# Mutations in a helical minibinder against a bacterial Mop domain-containing protein

Target, a bacterial Mop domain-containing protein: MNISARNIWPGTVTHIETGAVNDVVSVKLRGGAVVTSVITKNSVQRLGLKEGSQAMVVIKASSVMLGLDIQPAKISARNVLPGTVKAIEPGVVNDVVTVDLAGGDLLCSVITANSVKRLDLAPGKLVVGIIKASEVMLATE

Starting binder, 69 residues: GEEEEEKLRLLKEQRKTLERWARVVAEALEEAEKNGGISEDELQYLLYMMSFIARNFKKVREKLAELSQ

Co-folded model of the target and the binder:
Amino acid sequence: MNISARNIWPGTVTHIETGAVNDVVSVKLRGGAVVTSVITKNSVQRLGLKEGSQAMVVIKASSVMLGLDIQPAKISARNVLPGTVKAIEPGVVNDVVTVDLAGGDLLCSVITANSVKRLDLAPGKLVVGIIKASEVMLATE
Amino acid sequence: GEEEEEKLRLLKEQRKTLERWARVVAEALEEAEKNGGISEDELQYLLYMMSFIARNFKKVREKLAELSQ
Repeated sequence: MNISARNIWPGTVTHIETGAVNDVVSVKLRGGAVVTSVITKNSVQRLGLKEGSQAMVVIKASSVMLGLDIQPAKISARNVLPGTVKAIEPGVVNDVVTVDLAGGDLLCSVITANSVKRLDLAPGKLVVGIIKASEVMLATE
Repeated sequence: GEEEEEKLRLLKEQRKTLERWARVVAEALEEAEKNGGISEDELQYLLYMMSFIARNFKKVREKLAELSQ
């Protein structure tokens, strides 16, 4: 299994907030969630991103944290995506947890077996995927 | 048996989680109104979160009722 890129979700750029060094890009997924990415102004220009642009949200499975008890209020810089556990594939070092996001996208997270046990994860359990905006990559192809 | 008791406990815990998420979403909406609104996409995301929470809360409540009978 290639762990370098596991979550690839198509979406549409809905907003770009220009900052001093970085831009904050909002991408709406087919499932209705809004995912926020923080990338450089240079990257926004190179990719030709503007409101209405089609983009792919790319997130390493190892960059996805899982939580059960999250308070997402007033979160402007974190991505919080509710879902239910679909499958847990045990490994030697890490487990692969697949989460059914509302709206149909699949979220894969690679976390330690100890974390899976600590969270008491099981199929059907409600979970939330958590991704830092700086860990969200964007592509135009 | 003990498995059913553990299932009951897990369902009650998930109910509490859903209730907390519902309150957090409500607070986010209130904060948006106070600050002059949110973008349509952000509003749609919060509404989607509310729908997800409500659907799973109903499911958890139904399962709790079945275990109590």

The site lay mostly on the target's β-strands. P82, L126, V127 and V128 formed a nonpolar patch, bordered by the L68–Q71 loop and by G124 and K125. The surface continued across the small residues A102, G103 and A33 toward V34, K28 and T14. The binder had two helices, and its starting sequence could not be placed reliably on the target.

All structures and binding changes described here were computed, and none was measured in an experiment.

## The binder's helices and N-terminus

The first candidate combined L10F and W21Y in helix 1, and computed binding stayed about level with the start. Neither design had a dependable pose, so no contacts could be compared. The start remained the running best.

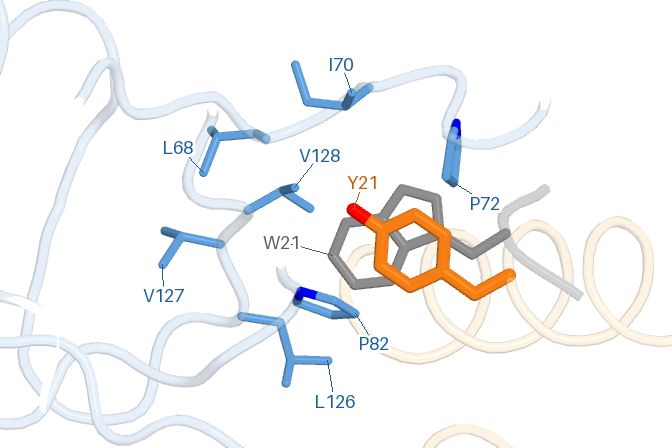
W21Y, with the old side chain in gray, the new one in orange, and target residues including L68, P82 and L126 in blue. These views use one predicted model apiece and draw its polar contacts as dashes; the description keeps to bonds found in a majority of the models.

R20A in helix 1 and Y48H in helix 2 left computed binding essentially unchanged. Removing a positive charge and shrinking an aromatic ring did not settle the binder on the target, and neither mutation was kept.

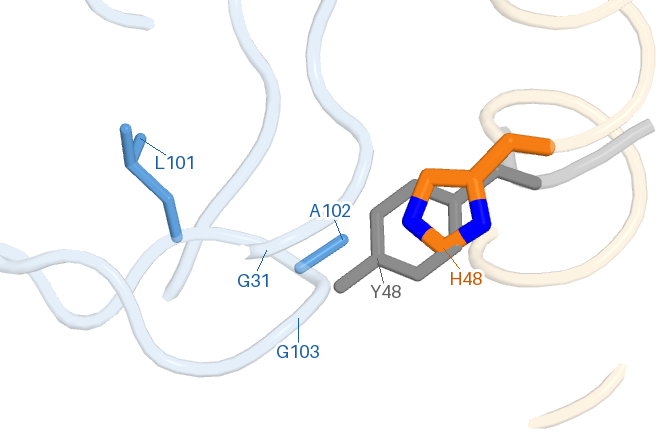
Y48H with target residues G31, L101, A102 and G103.

With G1S, at the N-terminus, computed binding held steady. Serine added a small polar side chain, but the binder's placement remained uncertain, and glycine stayed.

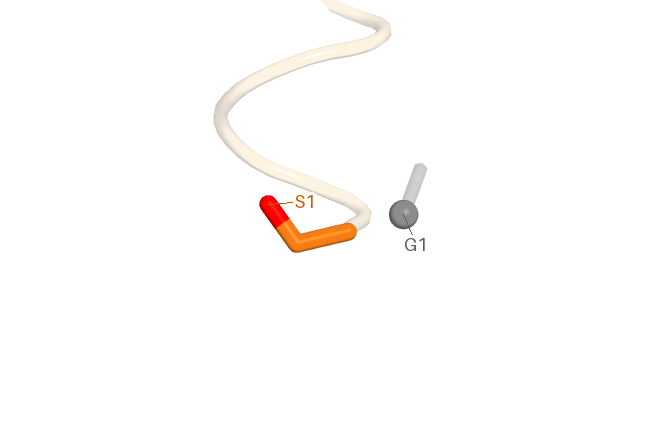
G1S, with no target residue near enough to be drawn.

The next candidate carried E4R, Q14N and L18A in helix 1 and Y48L in helix 2. Computed binding went up sharply, and a defined pose emerged. Binder N14 hydrogen-bonded to the backbone of target G124 and L126 and lay against K125 and L126, while binder L48 rested on target A33 and A102. Binder A18 only grazed target L126, and R4 had no lasting contact.

A short amide plausibly suited the exposed backbone, and leucine the small nonpolar alanines, although no mutation could be credited alone. All four were carried forward in the new running best.

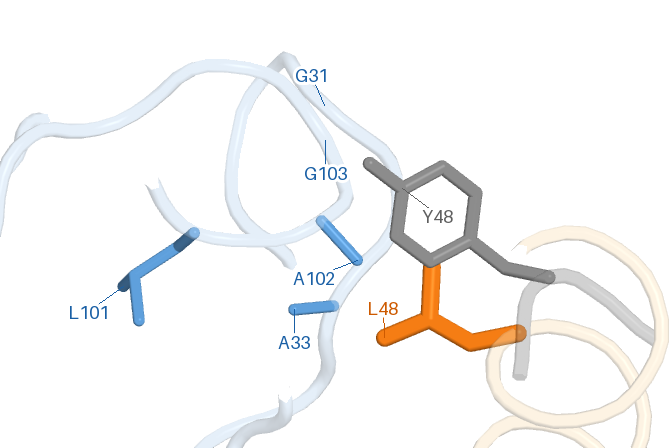
Y48L with target residues G31, A33, L101, A102 and G103.

## The P82–L126 patch and the D69 loop

L10V, R20H and E27Y in helix 1, together with F52M in helix 2, sent computed binding far down. In the running best, binder F52 had covered target P82, G83, A102 and L126, binder L10 had touched target G124 and K125, and binder R20 had formed a salt bridge with target D69. Binder E27 had no regular partner. The candidate had no reliable pose, perhaps partly because flexible methionine could not replace a flat ring over proline and glycine.

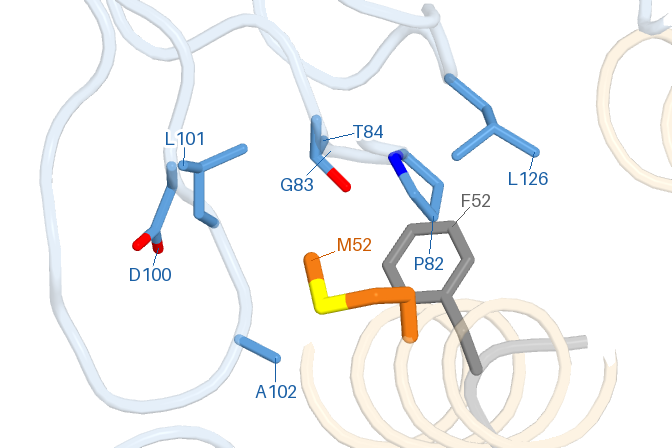
F52M with target residues including P82, G83, A102 and L126.

Computed binding went down steeply with T17V and E27D, both in helix 1, and the placement became uncertain. Binder T17 had rested against target L126, whereas E27 had made no consistent contact. Valine resembles threonine in size but lacks its hydroxyl, and aspartate favors helices less than glutamate does. Either could have mattered, but the contacts did not explain so large a drop.

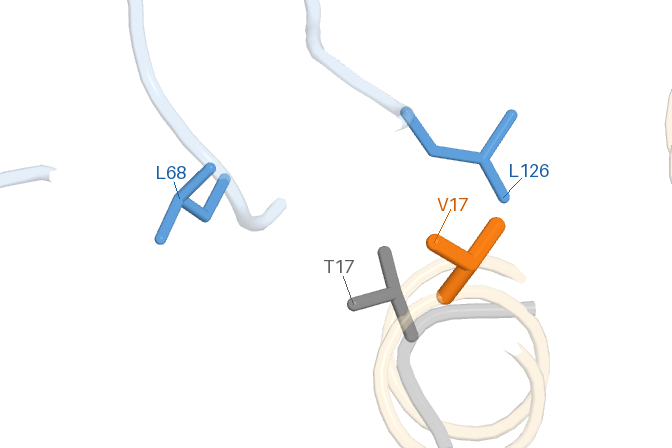
T17V laid onto the earlier design's pose, with target L68 and L126.

A candidate with L10N, R20M and W21M in helix 1 and Q44V in helix 2 took computed binding a long way down. Binder W21 had hydrogen-bonded to the backbone of target L68 while contacting I70, P82, L126, V127 and V128. Methionine offered neither the broad ring nor its NH donor, a likely reason that no clear pose remained. However, the binder's L10 packing and R20 salt bridge were also at stake, along with a faint contact from Q44 to target K28 and G32.

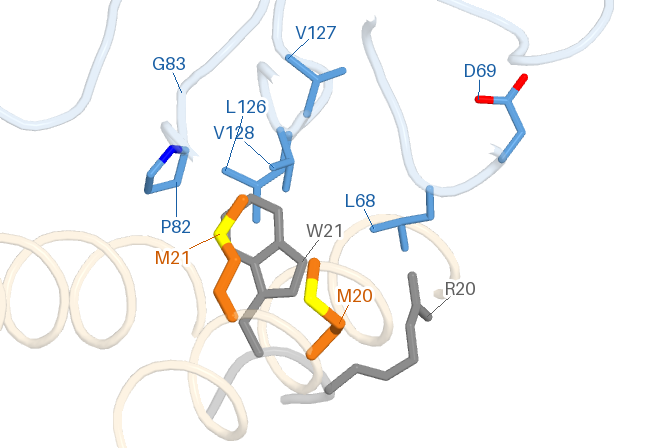
W21M and R20M with target residues including L68, D69, P82 and L126.

Pairing L10E with V24I in helix 1 drove computed binding down heavily. Binder E10 only brushed target P123 and G124, where leucine had lain against G124 and K125. Binder residue 24 moved from target I70 and P72 to D69. Elsewhere, binder N14 lost its hydrogen bond and packing with target L126, and W21 lost target I70. New contacts from binder E42 to target P72 and from Y45 to target I70 apparently did not compensate. The running best stood.

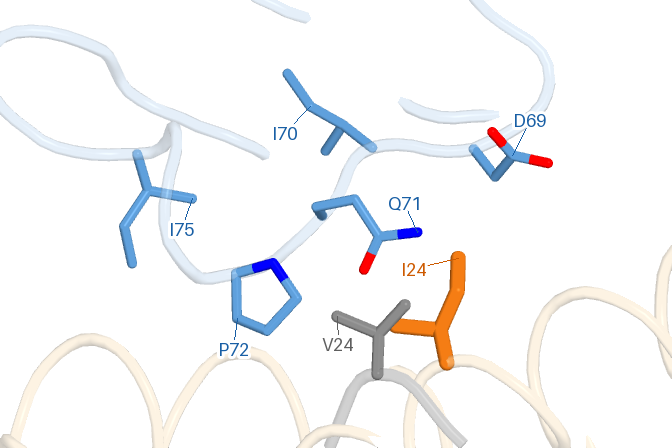
V24I with target residues D69, I70, Q71, P72 and I75.

## Helix 2 and the surface from A33 to L126

K63Q, a lone mutation late in helix 2, made computed binding go up. Neither lysine nor glutamine held a contact with the target, so the interface offered no direct explanation. An effect on overall charge or on the helix itself was possible. Q63 became part of the running best.

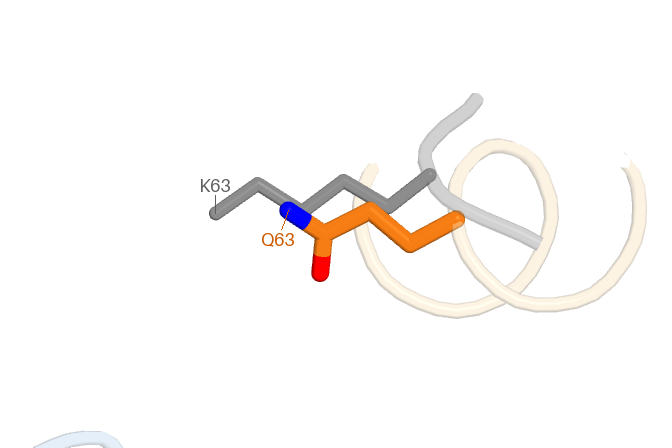
K63Q, with no target residue within drawing range.

When L10M, T17R and A18V in helix 1 were combined with Q44L in helix 2, computed binding went far down and the pose was no longer dependable. Binder T17 had sat against target L126, with A18 just reaching the same residue, so larger side chains there may have crowded the strand. The candidate also altered binder L10, on target G124 and K125, and Q44, which had skimmed target K28.

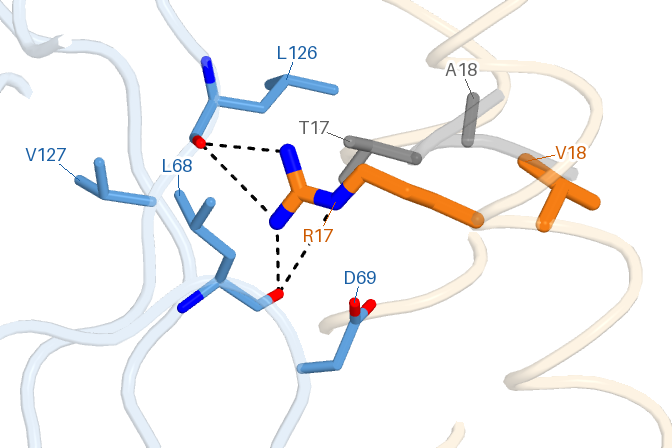
T17R and A18V with target residues L68, D69, L126 and V127.

L10A and E13D in helix 1, with E42K and L48M in helix 2, brought computed binding down sharply. Binder L48 had fitted against target A33, A102 and G103, and L10 against target G124 and K125. Binder E13 had formed a salt bridge with target K125 while lying near the like-charged D120, and binder E42 had no stable partner. Changing both leucines may have loosened both helices' hold, but without a reliable pose the cause stayed open.

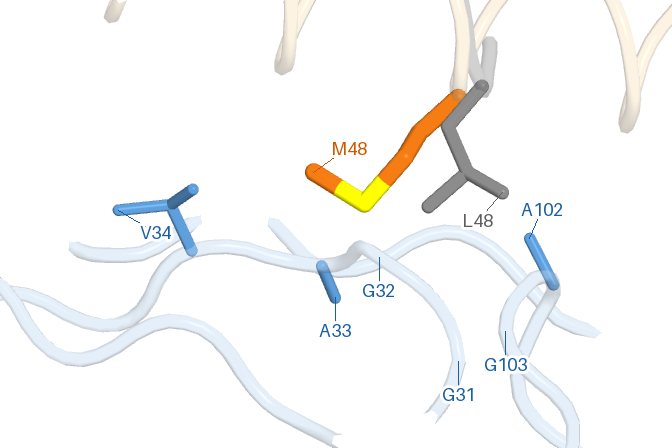
L48M laid onto the earlier design's pose, with target residues including A33, A102 and G103.

Computed binding went down by a wide margin for R20F, W21H and V24N in helix 1 plus L48H in helix 2. Phenylalanine could not keep the salt bridge to target D69. The other mutations put more polar side chains where binder W21 had covered the central patch, V24 had met target I70, Q71 and P72, and L48 had met target A33, A102 and G103. No convincing placement remained, consistent with a need for nonpolar cover on these surfaces.

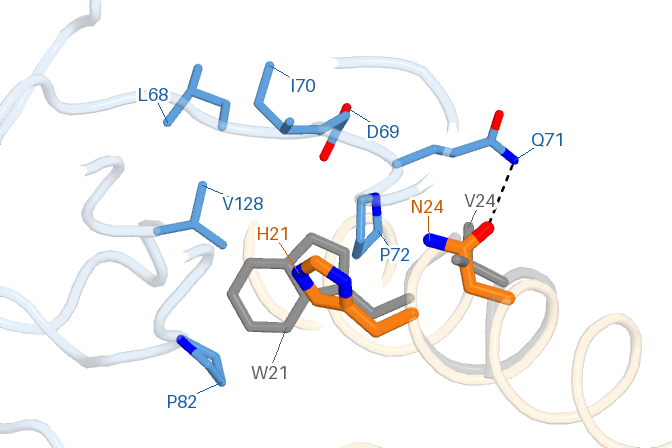
W21H and V24N with target residues including L68, I70, P72, P82 and V128.

R20A in helix 1 came with E42A, L48K and F52S in helix 2, and computed binding went down greatly. The pose shifted, and the salt bridge to target D69 disappeared. Binder S52 kept only target P82 from phenylalanine's footprint, while K48 lay on target V34 instead of A33, A102 and G103. Binder residue 42 remained uninvolved.

Binder Y45 switched its backbone hydrogen bond from target V80 to Q71, and binder D41 lost its hydrogen bond to target T14. Reduced hydrophobic packing probably let helix 2 slide, and none of these mutations was kept.

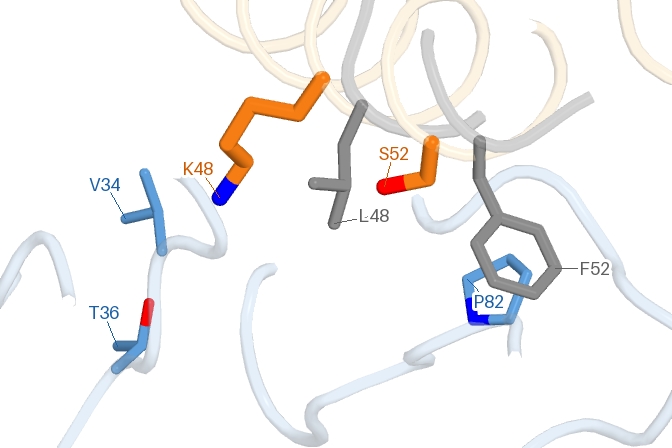
L48K and F52S, with the old binder laid onto the new pose beside target V34, T36 and P82.

With Y45H and V60A, both in helix 2, computed binding went up. Binder Y45 had hydrogen-bonded to the backbone of target V80, whereas histidine bonded to the backbone of target V34 and nestled against A33 and V34. Binder R20 also gained a hydrogen bond to the backbone of target L68. The smaller polar ring may have suited this strand better, although V60A, which had no steady contact before or after, could have contributed indirectly. Both mutations entered the running best.

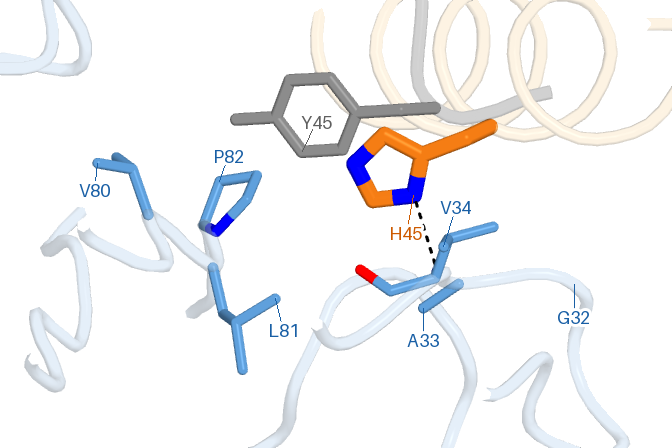
Y45H with target residues including A33, V34, V80 and P82.

## The K125 edge and the binder's periphery

E13S in helix 1 and S39T in the connecting loop moved computed binding down. In this running best, binder E13 no longer had a steady partner, and serine added a hydrogen bond to target K125. Binder residue 39 stayed off the interface. Although the binder's N14, H45 and L48 gained some packing, R20 lost its bond to target L68, D41 left target T14, and H45 left target A33. Those losses may have outweighed the gains.

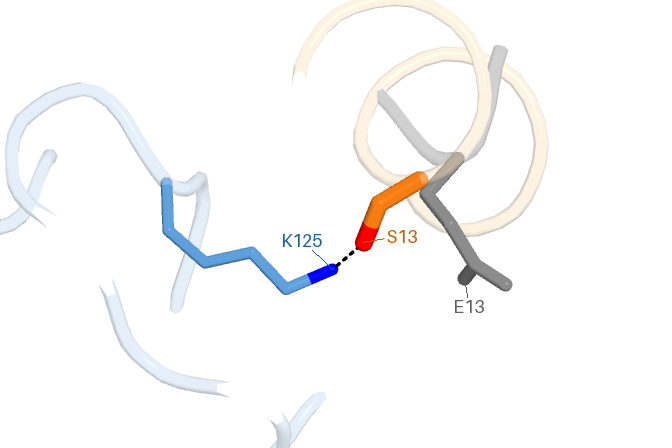
E13S with target K125.

Computed binding was about the same after E30R in helix 1. Neither side chain engaged the target consistently, which probably explained why a charge reversal was tolerated. Binder V24 picked up a contact with target P72, but the running best was retained.

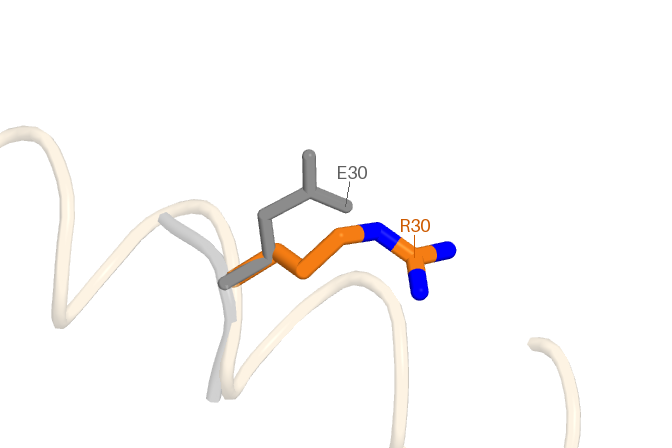
E30R, with no target residue close enough to appear.

L10A in helix 1 and N56A in helix 2 made computed binding go down. Binder A10 no longer reached target G124 and K125, whereas A56 still touched target L126 as asparagine had. Binder H45 also lost its packing against target V34. The contacts pointed toward the shortened leucine as a cause, though the two mutations were not tested separately.

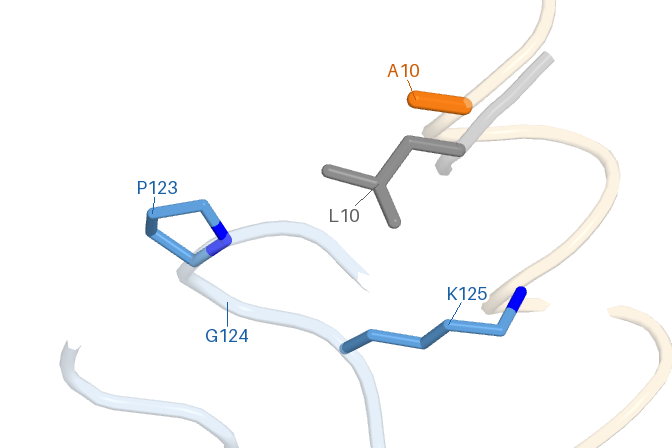
L10A with target residues P123, G124 and K125.

Trimming the connecting loop's isoleucine with I38V left computed binding roughly where it was. Neither residue had a persistent target contact. Binder V24 gained packing on target P72, D41 on target V34, and H45 a hydrogen bond to the backbone of target V80. These additions brought no clear predicted benefit, and the mutation was not kept.

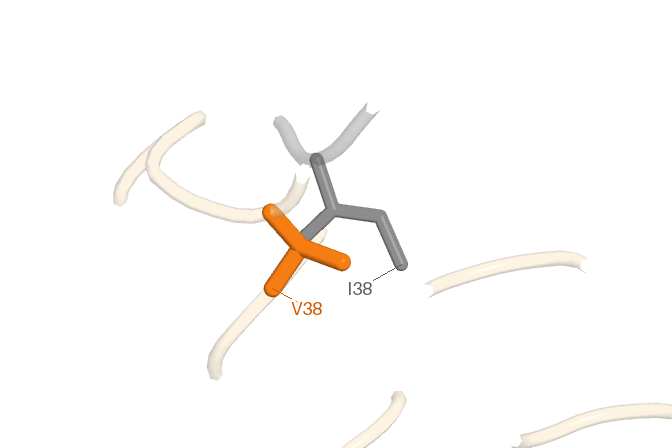
I38V, with the old binder laid onto the new pose and no target residue near enough to draw.

## The L68 loop and the V34 strand

E13S, R20S and W21L in helix 1 were joined by H45F in helix 2, and computed binding went down steeply. Binder L21 still met target P82 and V128, but gave up I70, L126, V127 and the hydrogen bond to the L68 backbone. Binder F45 stayed against target A33 and V34 but could not reproduce histidine's hydrogen bond, and binder L48 lost target A33.

Binder S20 made new hydrogen bonds to target D69 and the I70 backbone, binder T17 bonded to the target L68 backbone, and S13 lightly touched target L68 and K125. These contacts seemed a poor exchange for rings that could pack and hydrogen-bond at once.

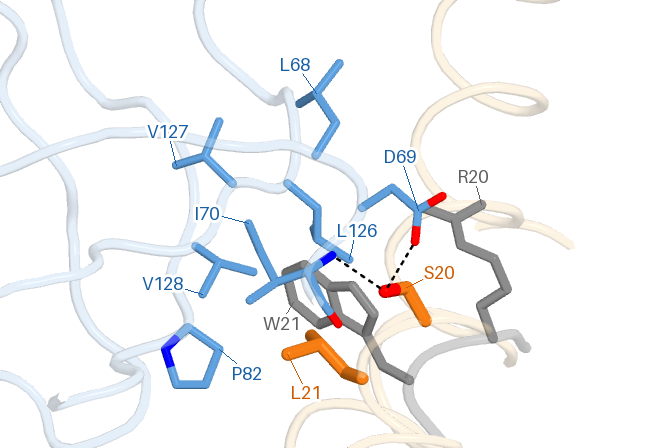
W21L and R20S with target residues including L68, D69, I70, P82 and V128.

## The whole interface

The best design overall was the candidate that added Y45H and V60A to E4R, Q14N, L18A, Y48L and K63Q. Its computed binding was far above that of the start, and its interface was predicted with confidence.

Its sequence: GEEREEKLRLLKENRKTAERWARVVAEALEEAEKNGGISEDELQHLLLMMSFIARNFKKAREQLAELSQ

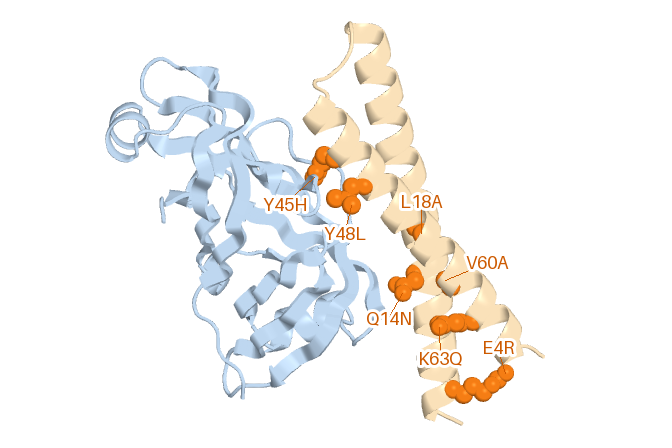
The whole final complex, with the target in pale blue, the binder in pale orange, and side chains that differ from the start as orange spheres.

The predictions favored a binder with an aromatic center, W21 and F52, over the target's P82–L126 patch, supported by binder T17, M49 and N56. Aliphatic side chains flanked it: L48 on target A33, A102 and G103, L10 on target G124 and K125, and V24 on target I70. They also favored side chains able to hydrogen-bond to the target's backbone, with binder N14 reaching G124 and L126, binder R20 and W21 reaching L68, and binder H45 reaching V34. At the rim, the binder's acidic D41 paired with target K28.

Once a pose was established, the predictions disfavored candidates that shrank the binder's W21 or F52, replaced L10 or L48, or added bulk at positions 17 and 18. These mutations always came with others, so their individual costs remained inferences. Overall, computed binding was best with broad nonpolar cover and backbone hydrogen bonds together, and new contacts at the edges did not make up for losing them.